# Editing a nanobody against a YcfA family protein

The target is a YcfA family protein from *Ligilactobacillus*.

Target sequence: MSEMTAKKLIDLLKKNGYNEVSIKGDHHKYKRETDGKTFVVPYTSLKSTIAPGTYKAICRQAGIAG
Starting nanobody, with each chain numbered sequentially: EVQLVESGGGQVETGGSLRLSCQASGSYSSVEKVAWFRQRPGKEREFVATIIIDDGSTTYGSSVKGRFTISRDNAKSTVYLQMNSLKPEDTAVYYCYALSEYGRSWGQGTQVTVSS

Predicted starting complex, target first:
């Protein structure tokens, strides 16, 4: 499995209609405008590696690979 | 740490244009993304635009898409927000945000007022 960075995850979210709508500390909230679905992605840098379990949980929350 | 200084705000008539600047000092080479947010009177801070410094990719909020353009000049350590076709609804304090390898920074904000 290739290494998943915050940058790659954000790019995937953008392709699926999500945009960043607020930032509080390291918590970056994303919203899909078509249905208003929101969730938070925690990262401190775009180069941060996302643990596989965290990546899967975020994708599940976002409805991408669910 | 990166420090951010916004400029370019002011008062303009409906239909007018302004260009905001966000100049970064410190470790600009470590800056990964820059975003503009705004806070309209009585509202929460909301997303306007973002640019990924490394690849130049941009994203815009739906209310500004087609009217605003975010860009960068790496030689000047500066990110710009070109605001065209301004509407009274664009009246807000505009904040620059930067995420770097060493942390995150917010500017202090610049007021934009669009009169009808």
């Amino acid at each position: 499995m290739s290494e998943m960075t915050a940058k790659k995850l954000i790019d995937l979210l953008k392709k699926n209609g999500y945009n960043e709508v607020s930032i509080k500390g390291d918590h970056h909230k994303y919203k899909r405008e078509t249905d208003g679905k929101t969730f938070v992605v925690p990262y401190t840098s775009l180069k941060s590696t996302i643990a596989p379990g965290t990546y899967k949980a975020i994708c599940r929350q976002a409805g991408i690979a669910g | 740490e990166v420090q951010l200084v916004e400029s370019g705000g002011g008062q303009v008539e409906t239909g007018g244009s302004l260009r905001l600047s966000c100049q970064a000092s410190g470790s600009y080479s470590s800056v990964e993304k820059v975003a503009w947010f705004r806070q309209r009177p009585g509202k929460e801070r909301e997303f306007v635009a973002t640019i990924i410094i490394d690849d130049g990719s941009t994203t815009y909020g739906s209310s500004v898409k087609g009217r605003f353009t975010i860009s960068r000049d790496n030689a000047k350590s500066t990110v710009y927000l070109q605001m065209n076709s301004l509407k009274p609804e664009d009246t807000a304090v505009y904040y620059c945000y930067a995420l770097s390898e060493y942390g995150r920074s917010w500017g202090q904000g610049t007021q934009v007022t669009v009169s009808s």

All structures and binding effects described here were computed by models; none was measured in an experiment.

## Trial 1: S100→D

S100→D, in CDR3 of the starting design, is predicted to be harmful, so the start remained the current lead. S100 only brushed target T44, and D100 did little more, grazing T44 and S45. Elsewhere, binder R104 lost its salt bridge with target D26. That lost charge pairing may have contributed, since the contacts at position 100 hardly changed.

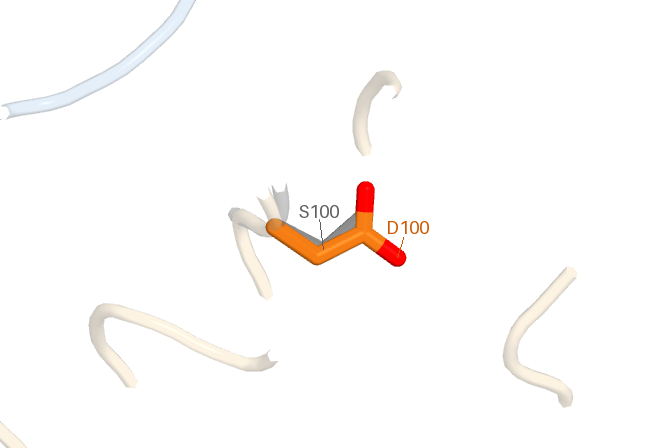
Close-up of S100→D, with the old side chain in gray and the new one in orange; target residues are blue in these views, but none is close enough to be drawn here. Here and below, any dashes link polar atoms that lie close in one sampled model; the text follows the consensus of the predictions, so the two can differ.

## Trial 2: I52→W

I52→W, in CDR2, is predicted to be helpful, and it became the current lead. I52 had rested against target K7 and L46. The binder settled differently with W52, which packed against I10 and K14. Binder E32 exchanged its hydrogen bonds to S45 and the L46 backbone for a salt bridge with K7, though it now sat near the like-charged D11. Binder K33 gained a hydrogen bond to Y30, and D55 now paired with K14 instead of K7. The larger aromatic surface of tryptophan probably helped.

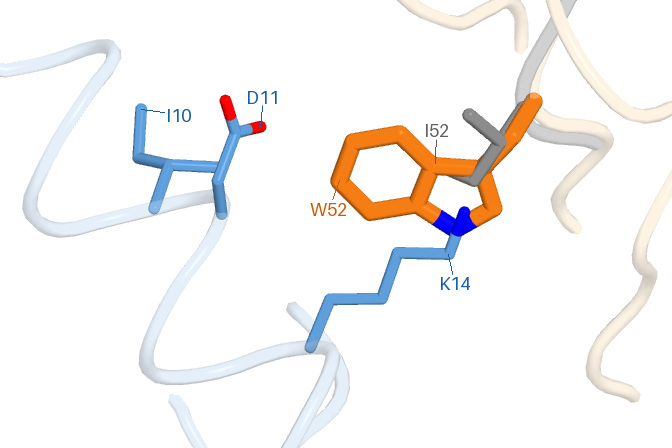
Close-up of I52→W, with the old binder laid onto the new pose, showing target I10, D11 and K14.

## Trial 3: D55→L + Y97→L + L99→G

Together, D55→L in CDR2 and Y97→L and L99→G in CDR3 are predicted to be very harmful, and the current lead stayed. In that lead, D55 formed a salt bridge with target K14, Y97 lay against E20 and I23, and L99 packed against Y43, S45 and L46. The model could not place the edited binder reliably, so its new contacts cannot be read. The set removed a charge, an aromatic ring and a greasy side chain; which loss mattered most is unresolved.

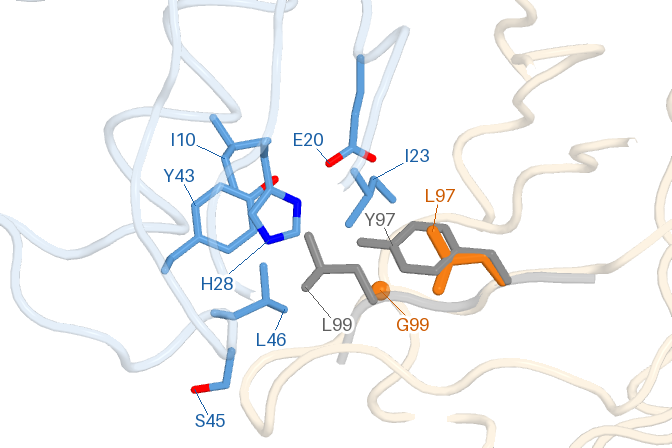
Close-up of Y97→L and L99→G, with the variant laid onto the earlier design's pose, showing target I10, E20, I23, H28, Y43, S45 and L46.

## Trial 4: S30→A + K33→W + L99→I

The combination of S30→A and K33→W in CDR1 with L99→I in CDR3 is predicted to be very harmful, leaving the current lead in place. S30 had made only slight contact with target L46. K33 had done more, with a salt bridge to E20 and a hydrogen bond to Y30, while L99 packed against Y43, S45 and L46. Again no trustworthy placement emerged. Tryptophan cannot replace lysine's positive charge opposite E20, which is a plausible cause, but the three edits were not separated.

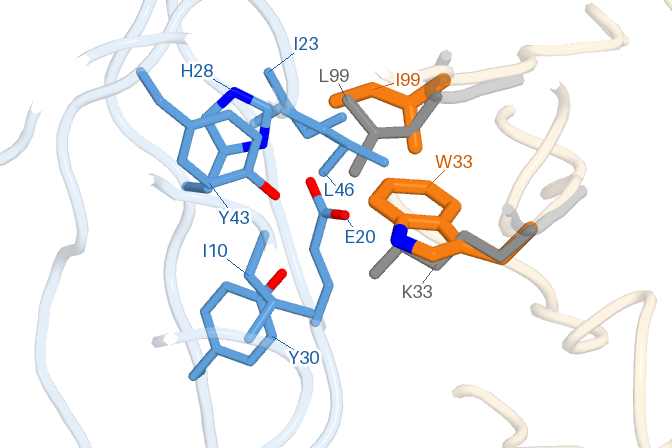
Close-up of K33→W and L99→I, showing target I10, E20, I23, H28, Y30, Y43 and L46.

## Trial 5: E32→Y

On its own, E32→Y in CDR1 is predicted to be harmful; the current lead was kept. E32 paired with target K7 and touched L46, but lay close to the like charge of D11. Y32 packed against K7, I10 and L46 and hydrogen-bonded to D11. Nearby, binder D54 gained a salt bridge with K14, while K33 lost its bond to Y30 and S57 its bond to K14. Losing the charge pair with K7 may have outweighed the new contacts in this setting.

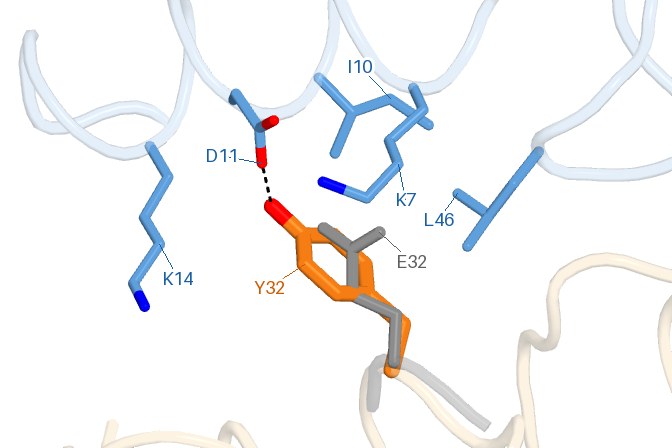
Close-up of E32→Y, showing target K7, I10, D11, K14 and L46.

## Trial 6: S30→T + D55→L + G103→F

S30→T in CDR1, D55→L in CDR2 and G103→F in CDR3 were made together. They are predicted to be very harmful, so the current lead did not change. S30 grazed target L46 and G103 grazed T44 and S45, whereas D55 held a salt bridge with K14. The edited binder had no dependable placement. Leucine's lack of charge opposite K14 is one likely problem, though phenylalanine's added bulk cannot be ruled out.

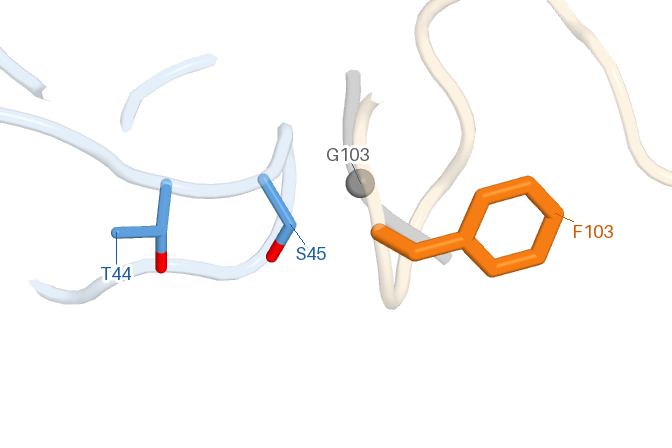
Close-up of G103→F, showing target T44 and S45.

## Trial 7: R104→W

R104→W, in CDR3, is predicted to be harmless, with no clear gain, and the current lead was not replaced. R104 made hydrogen bonds to target H28 and to the backbones of G25 and T44. W104 instead packed against I23, G25, D26, H28 and T44. Elsewhere, K33 lost its bond to Y30 but packed against E20, and L99 lost contact with S45. Broad aromatic packing seems to have roughly compensated for the lost polar contacts.

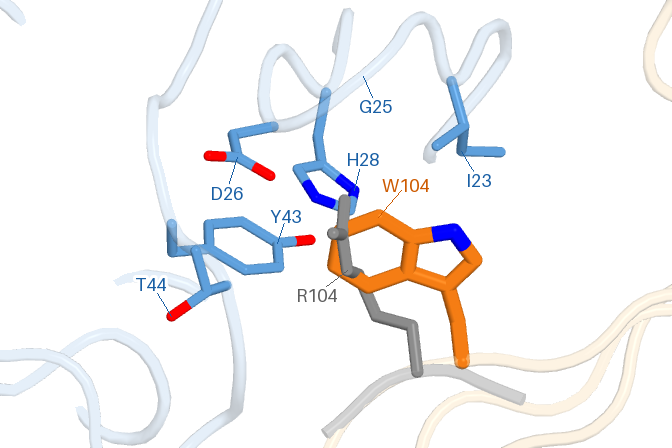
Close-up of R104→W, showing target I23, G25, D26, H28, Y43 and T44.

## Trial 8: S57→D

The effect of S57→D, in CDR2, is predicted to be neutral, so the current lead stood. S57 hydrogen-bonded to target K14; D57 formed a salt bridge with the same lysine and packed against it. Binder D55 already paired with K14, so a second negative charge there may have had little to add.

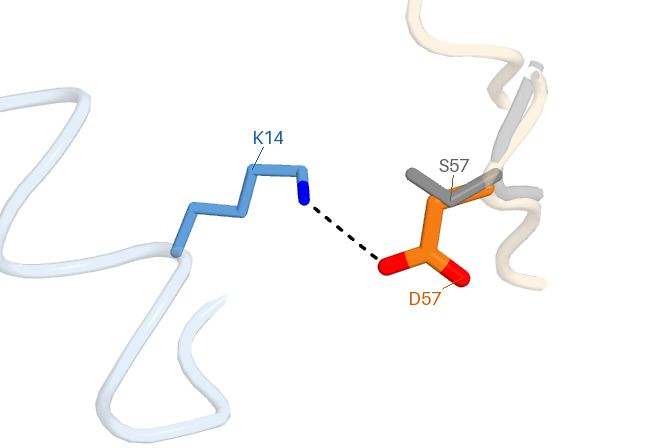
Close-up of S57→D, showing target K14.

## Trial 9: D55→Q + S100→A + G103→S

D55→Q in CDR2, joined by S100→A and G103→S in CDR3, is predicted to be very harmful, and the current lead held. Q55 kept a hydrogen bond to target K14 but not the salt bridge. A100 retained the backbone-to-backbone bond with L46 that S100 had made, and S103, like G103, only skimmed T44 and S45. Binder K33 lost its bond to Y30 and R104 its bond to H28. Glutamine's lack of charge is the clearest local change, but the edits came as a set.

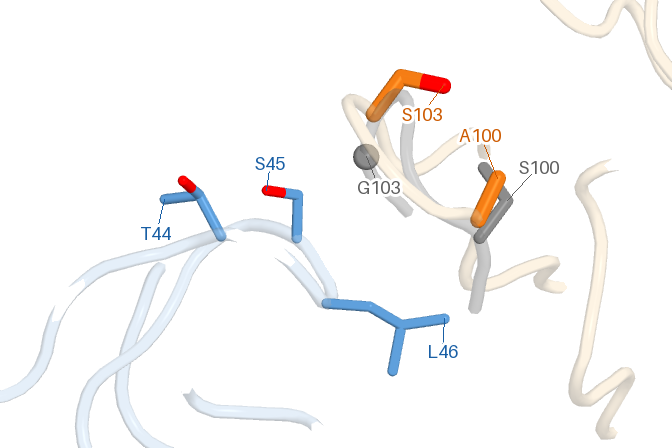
Close-up of S100→A and G103→S, showing target T44, S45 and L46.

## Trial 10: T59→S + Y97→L + S100→A

T59→S in CDR2 plus Y97→L and S100→A in CDR3 are predicted to be very harmful as a group; the current lead remained. T59 packed against target N19, Y97 against E20 and I23, and S100 bonded through its backbone to that of L46. The edited binder could not be placed with confidence. Loss of the aromatic ring at 97 is a reasonable suspect, not an established cause.

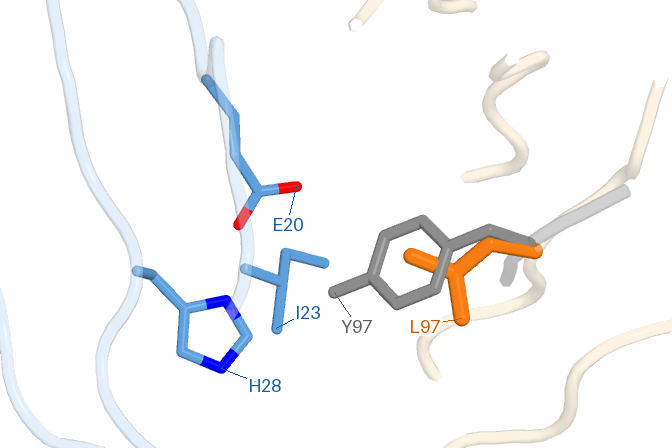
Close-up of Y97→L, showing target E20, I23 and H28.

## Trial 11: D55→I

D55→I, in CDR2, is predicted to be very harmful even as a single edit, so the current lead was retained. The salt bridge between D55 and target K14 gave way to simple packing of I55 against that lysine. Binder D54 picked up a salt bridge with K14, but S57 lost its hydrogen bond there. A greasy side chain cannot pair with lysine's charge, and the contact from D54 apparently did not make up for it.

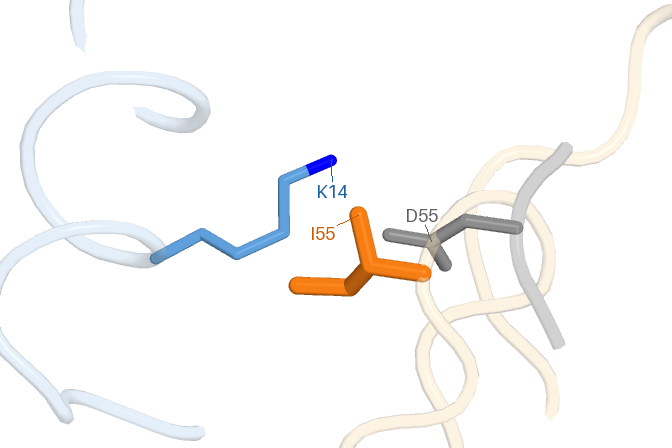
Close-up of D55→I, showing target K14.

## Trial 12: T59→S + E101→M + R104→W

T59→S in CDR2, with E101→M and R104→W in CDR3, is predicted to be helpful, and the trio became the current lead. S59 hydrogen-bonded to target N19, which T59 had only packed against. E101 had touched K47; M101 covered K7, L46 and K47, with backbone bonds to S45 and K47. W104 replaced R104's polar contacts with packing against I23, G25, H28 and T44. Methionine's greasy reach may have contributed, but the gain belongs to the set.

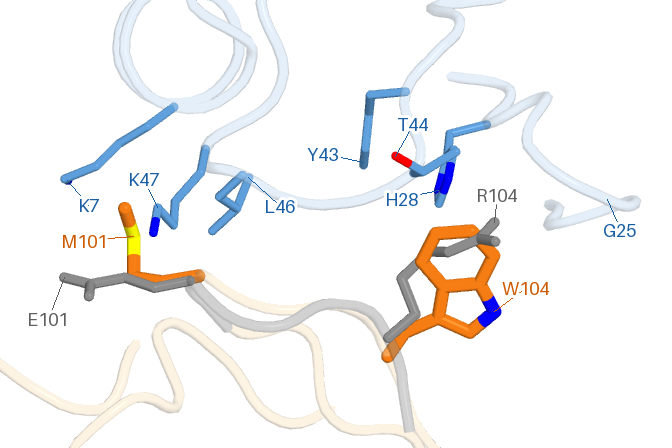
Close-up of E101→M and R104→W, showing target K7, G25, H28, Y43, T44, L46 and K47.

## Trial 13: W52→I + L99→Q + M101→E

W52→I in CDR2, together with L99→Q and M101→E in CDR3, is predicted to be very harmful, and the current lead was unchanged. The binder settled into a different pose. I52 met target K7 and L46 instead of I10 and K14. Q99 kept contact with Y43 and bonded to the T44 backbone, but lost L46. E101 formed a salt bridge with K47 but gave up M101's contacts with K7 and L46. Reduced nonpolar contact is a likely factor, with no way to divide the blame.

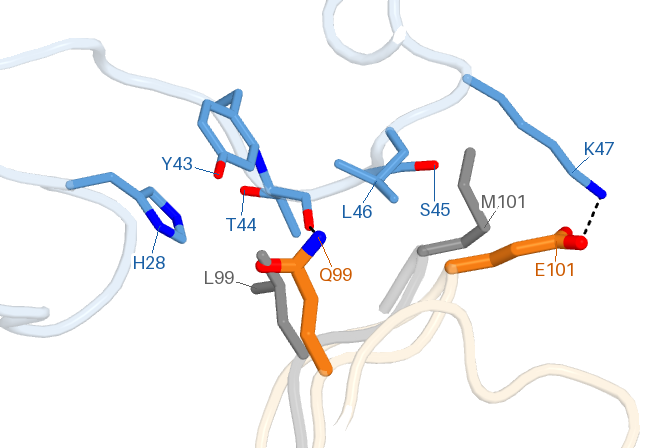
Close-up of L99→Q and M101→E, with the old binder laid onto the new pose, showing target H28, Y43, T44, S45, L46 and K47.

## Trial 14: E32→Y + D54→R + Y102→D

E32→Y in CDR1, D54→R in CDR2 and Y102→D in CDR3 are predicted to be helpful together, and they were carried forward as the current lead. Y32 gave up E32's salt bridge with target K7, packed against I10 and L46, and hydrogen-bonded to D11. Neither D54 nor R54 had a lasting target contact. D102 formed a salt bridge with K47, where Y102 had only packed. That opposite-charge pairing may have helped, but no single edit can be credited.

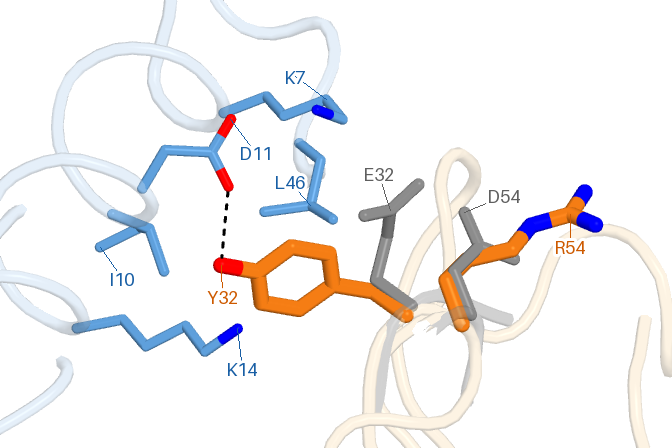
Close-up of E32→Y and D54→R, showing target K7, I10, D11, K14 and L46.

## Trial 15: M101→E

M101→E, in CDR3, is predicted to be harmful, so the current lead stayed as it was. M101 packed against target K7, L46 and K47 and made backbone bonds to S45 and L46. E101 kept only light contact with those four residues. The shift of W52 back onto I10 did not compensate. Replacing a greasy side chain with a charged one probably weakened the contact with L46.

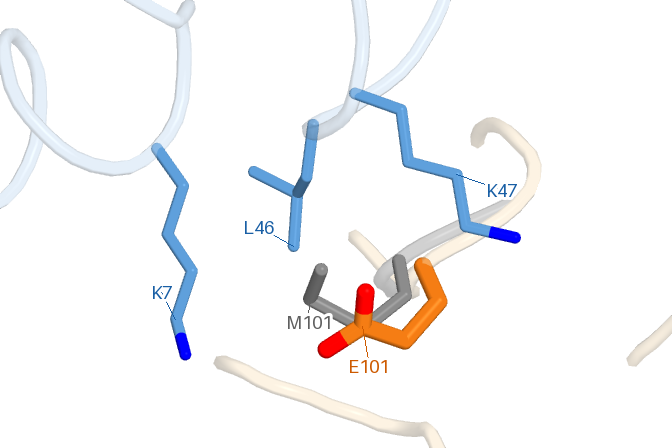
Close-up of M101→E, showing target K7, L46 and K47.

## Trial 16: Y32→N + D55→R + S59→I

Y32→N in CDR1, with D55→R and S59→I in CDR2, is predicted to be very harmful; the current lead was kept. N32 still touched target L46 but lost I10 and the bond to D11. R55 had no lasting target contact in place of D55's salt bridge with K14, and I59 packed against N19 without S59's hydrogen bond. Arginine puts a positive charge where the target is already positive, a probable cause within an unseparated set.

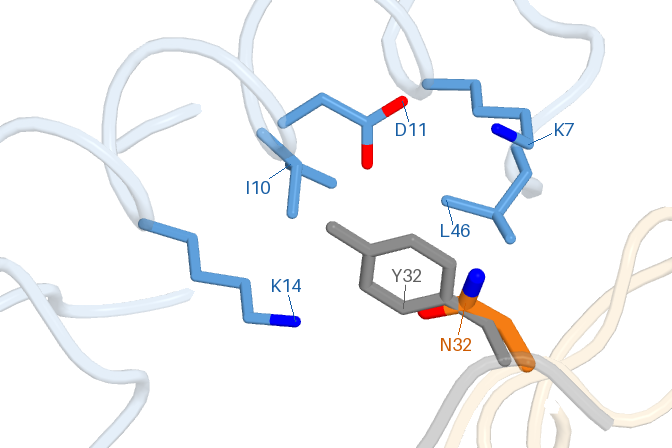
Close-up of Y32→N, showing target K7, I10, D11, K14 and L46.

## The final design

The overall best is the design from trial 14, predicted to be a large improvement on the start. It carries E32→Y, I52→W, D54→R, T59→S, E101→M, Y102→D and R104→W.

Final sequence: EVQLVESGGGQVETGGSLRLSCQASGSYSSVYKVAWFRQRPGKEREFVATIWIRDGSTSYGSSVKGRFTISRDNAKSTVYLQMNSLKPEDTAVYYCYALSMDGWSWGQGTQVTVSS

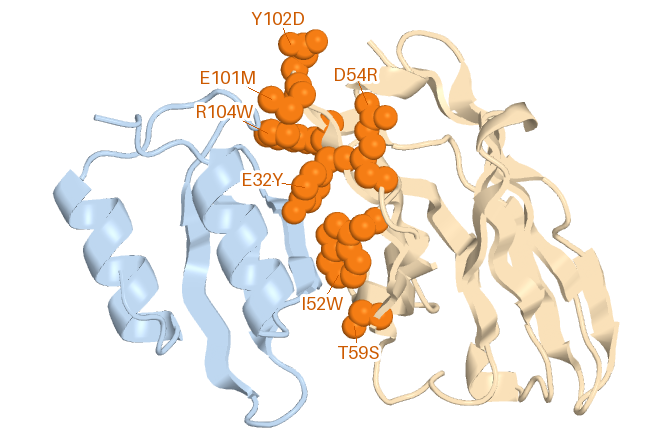
The whole final complex, with the target in pale blue, the binder in pale orange and the side chains that differ from the start as orange spheres.

## What this target wants from a binder

The clearest prediction concerns position 55, which favors aspartate opposite target K14. Isoleucine was predicted to be very harmful there by itself, and the sets containing leucine, glutamine or arginine fared no better. Position 57 also faces K14, but serine and aspartate look interchangeable.

At position 52, the predictions favor tryptophan over isoleucine, with its broad surface against K14 and, at times, I10. At 101, they favor methionine over glutamate in the later design, where it spans K7, L46 and K47. At 104, arginine and tryptophan were about equal when compared directly.

Other lessons are less certain. Lysine at 33, facing E20, tyrosine at 97, against E20 and I23, and leucine at 99, near L46, look worth keeping, but their replacements were tried only in sets. The same doubt covers serine at 59 beside N19 and aspartate at 102 opposite K47. Position 32 depends on its surroundings: tyrosine was predicted to be harmful alone, yet was part of a helpful set later.

Overall, the predictions favor negative charge facing K14, and broad nonpolar or aromatic contact around I10, I23 and L46. They advise against removing the charge at 55, and against aspartate at 100, where the contacts only partly suggest why.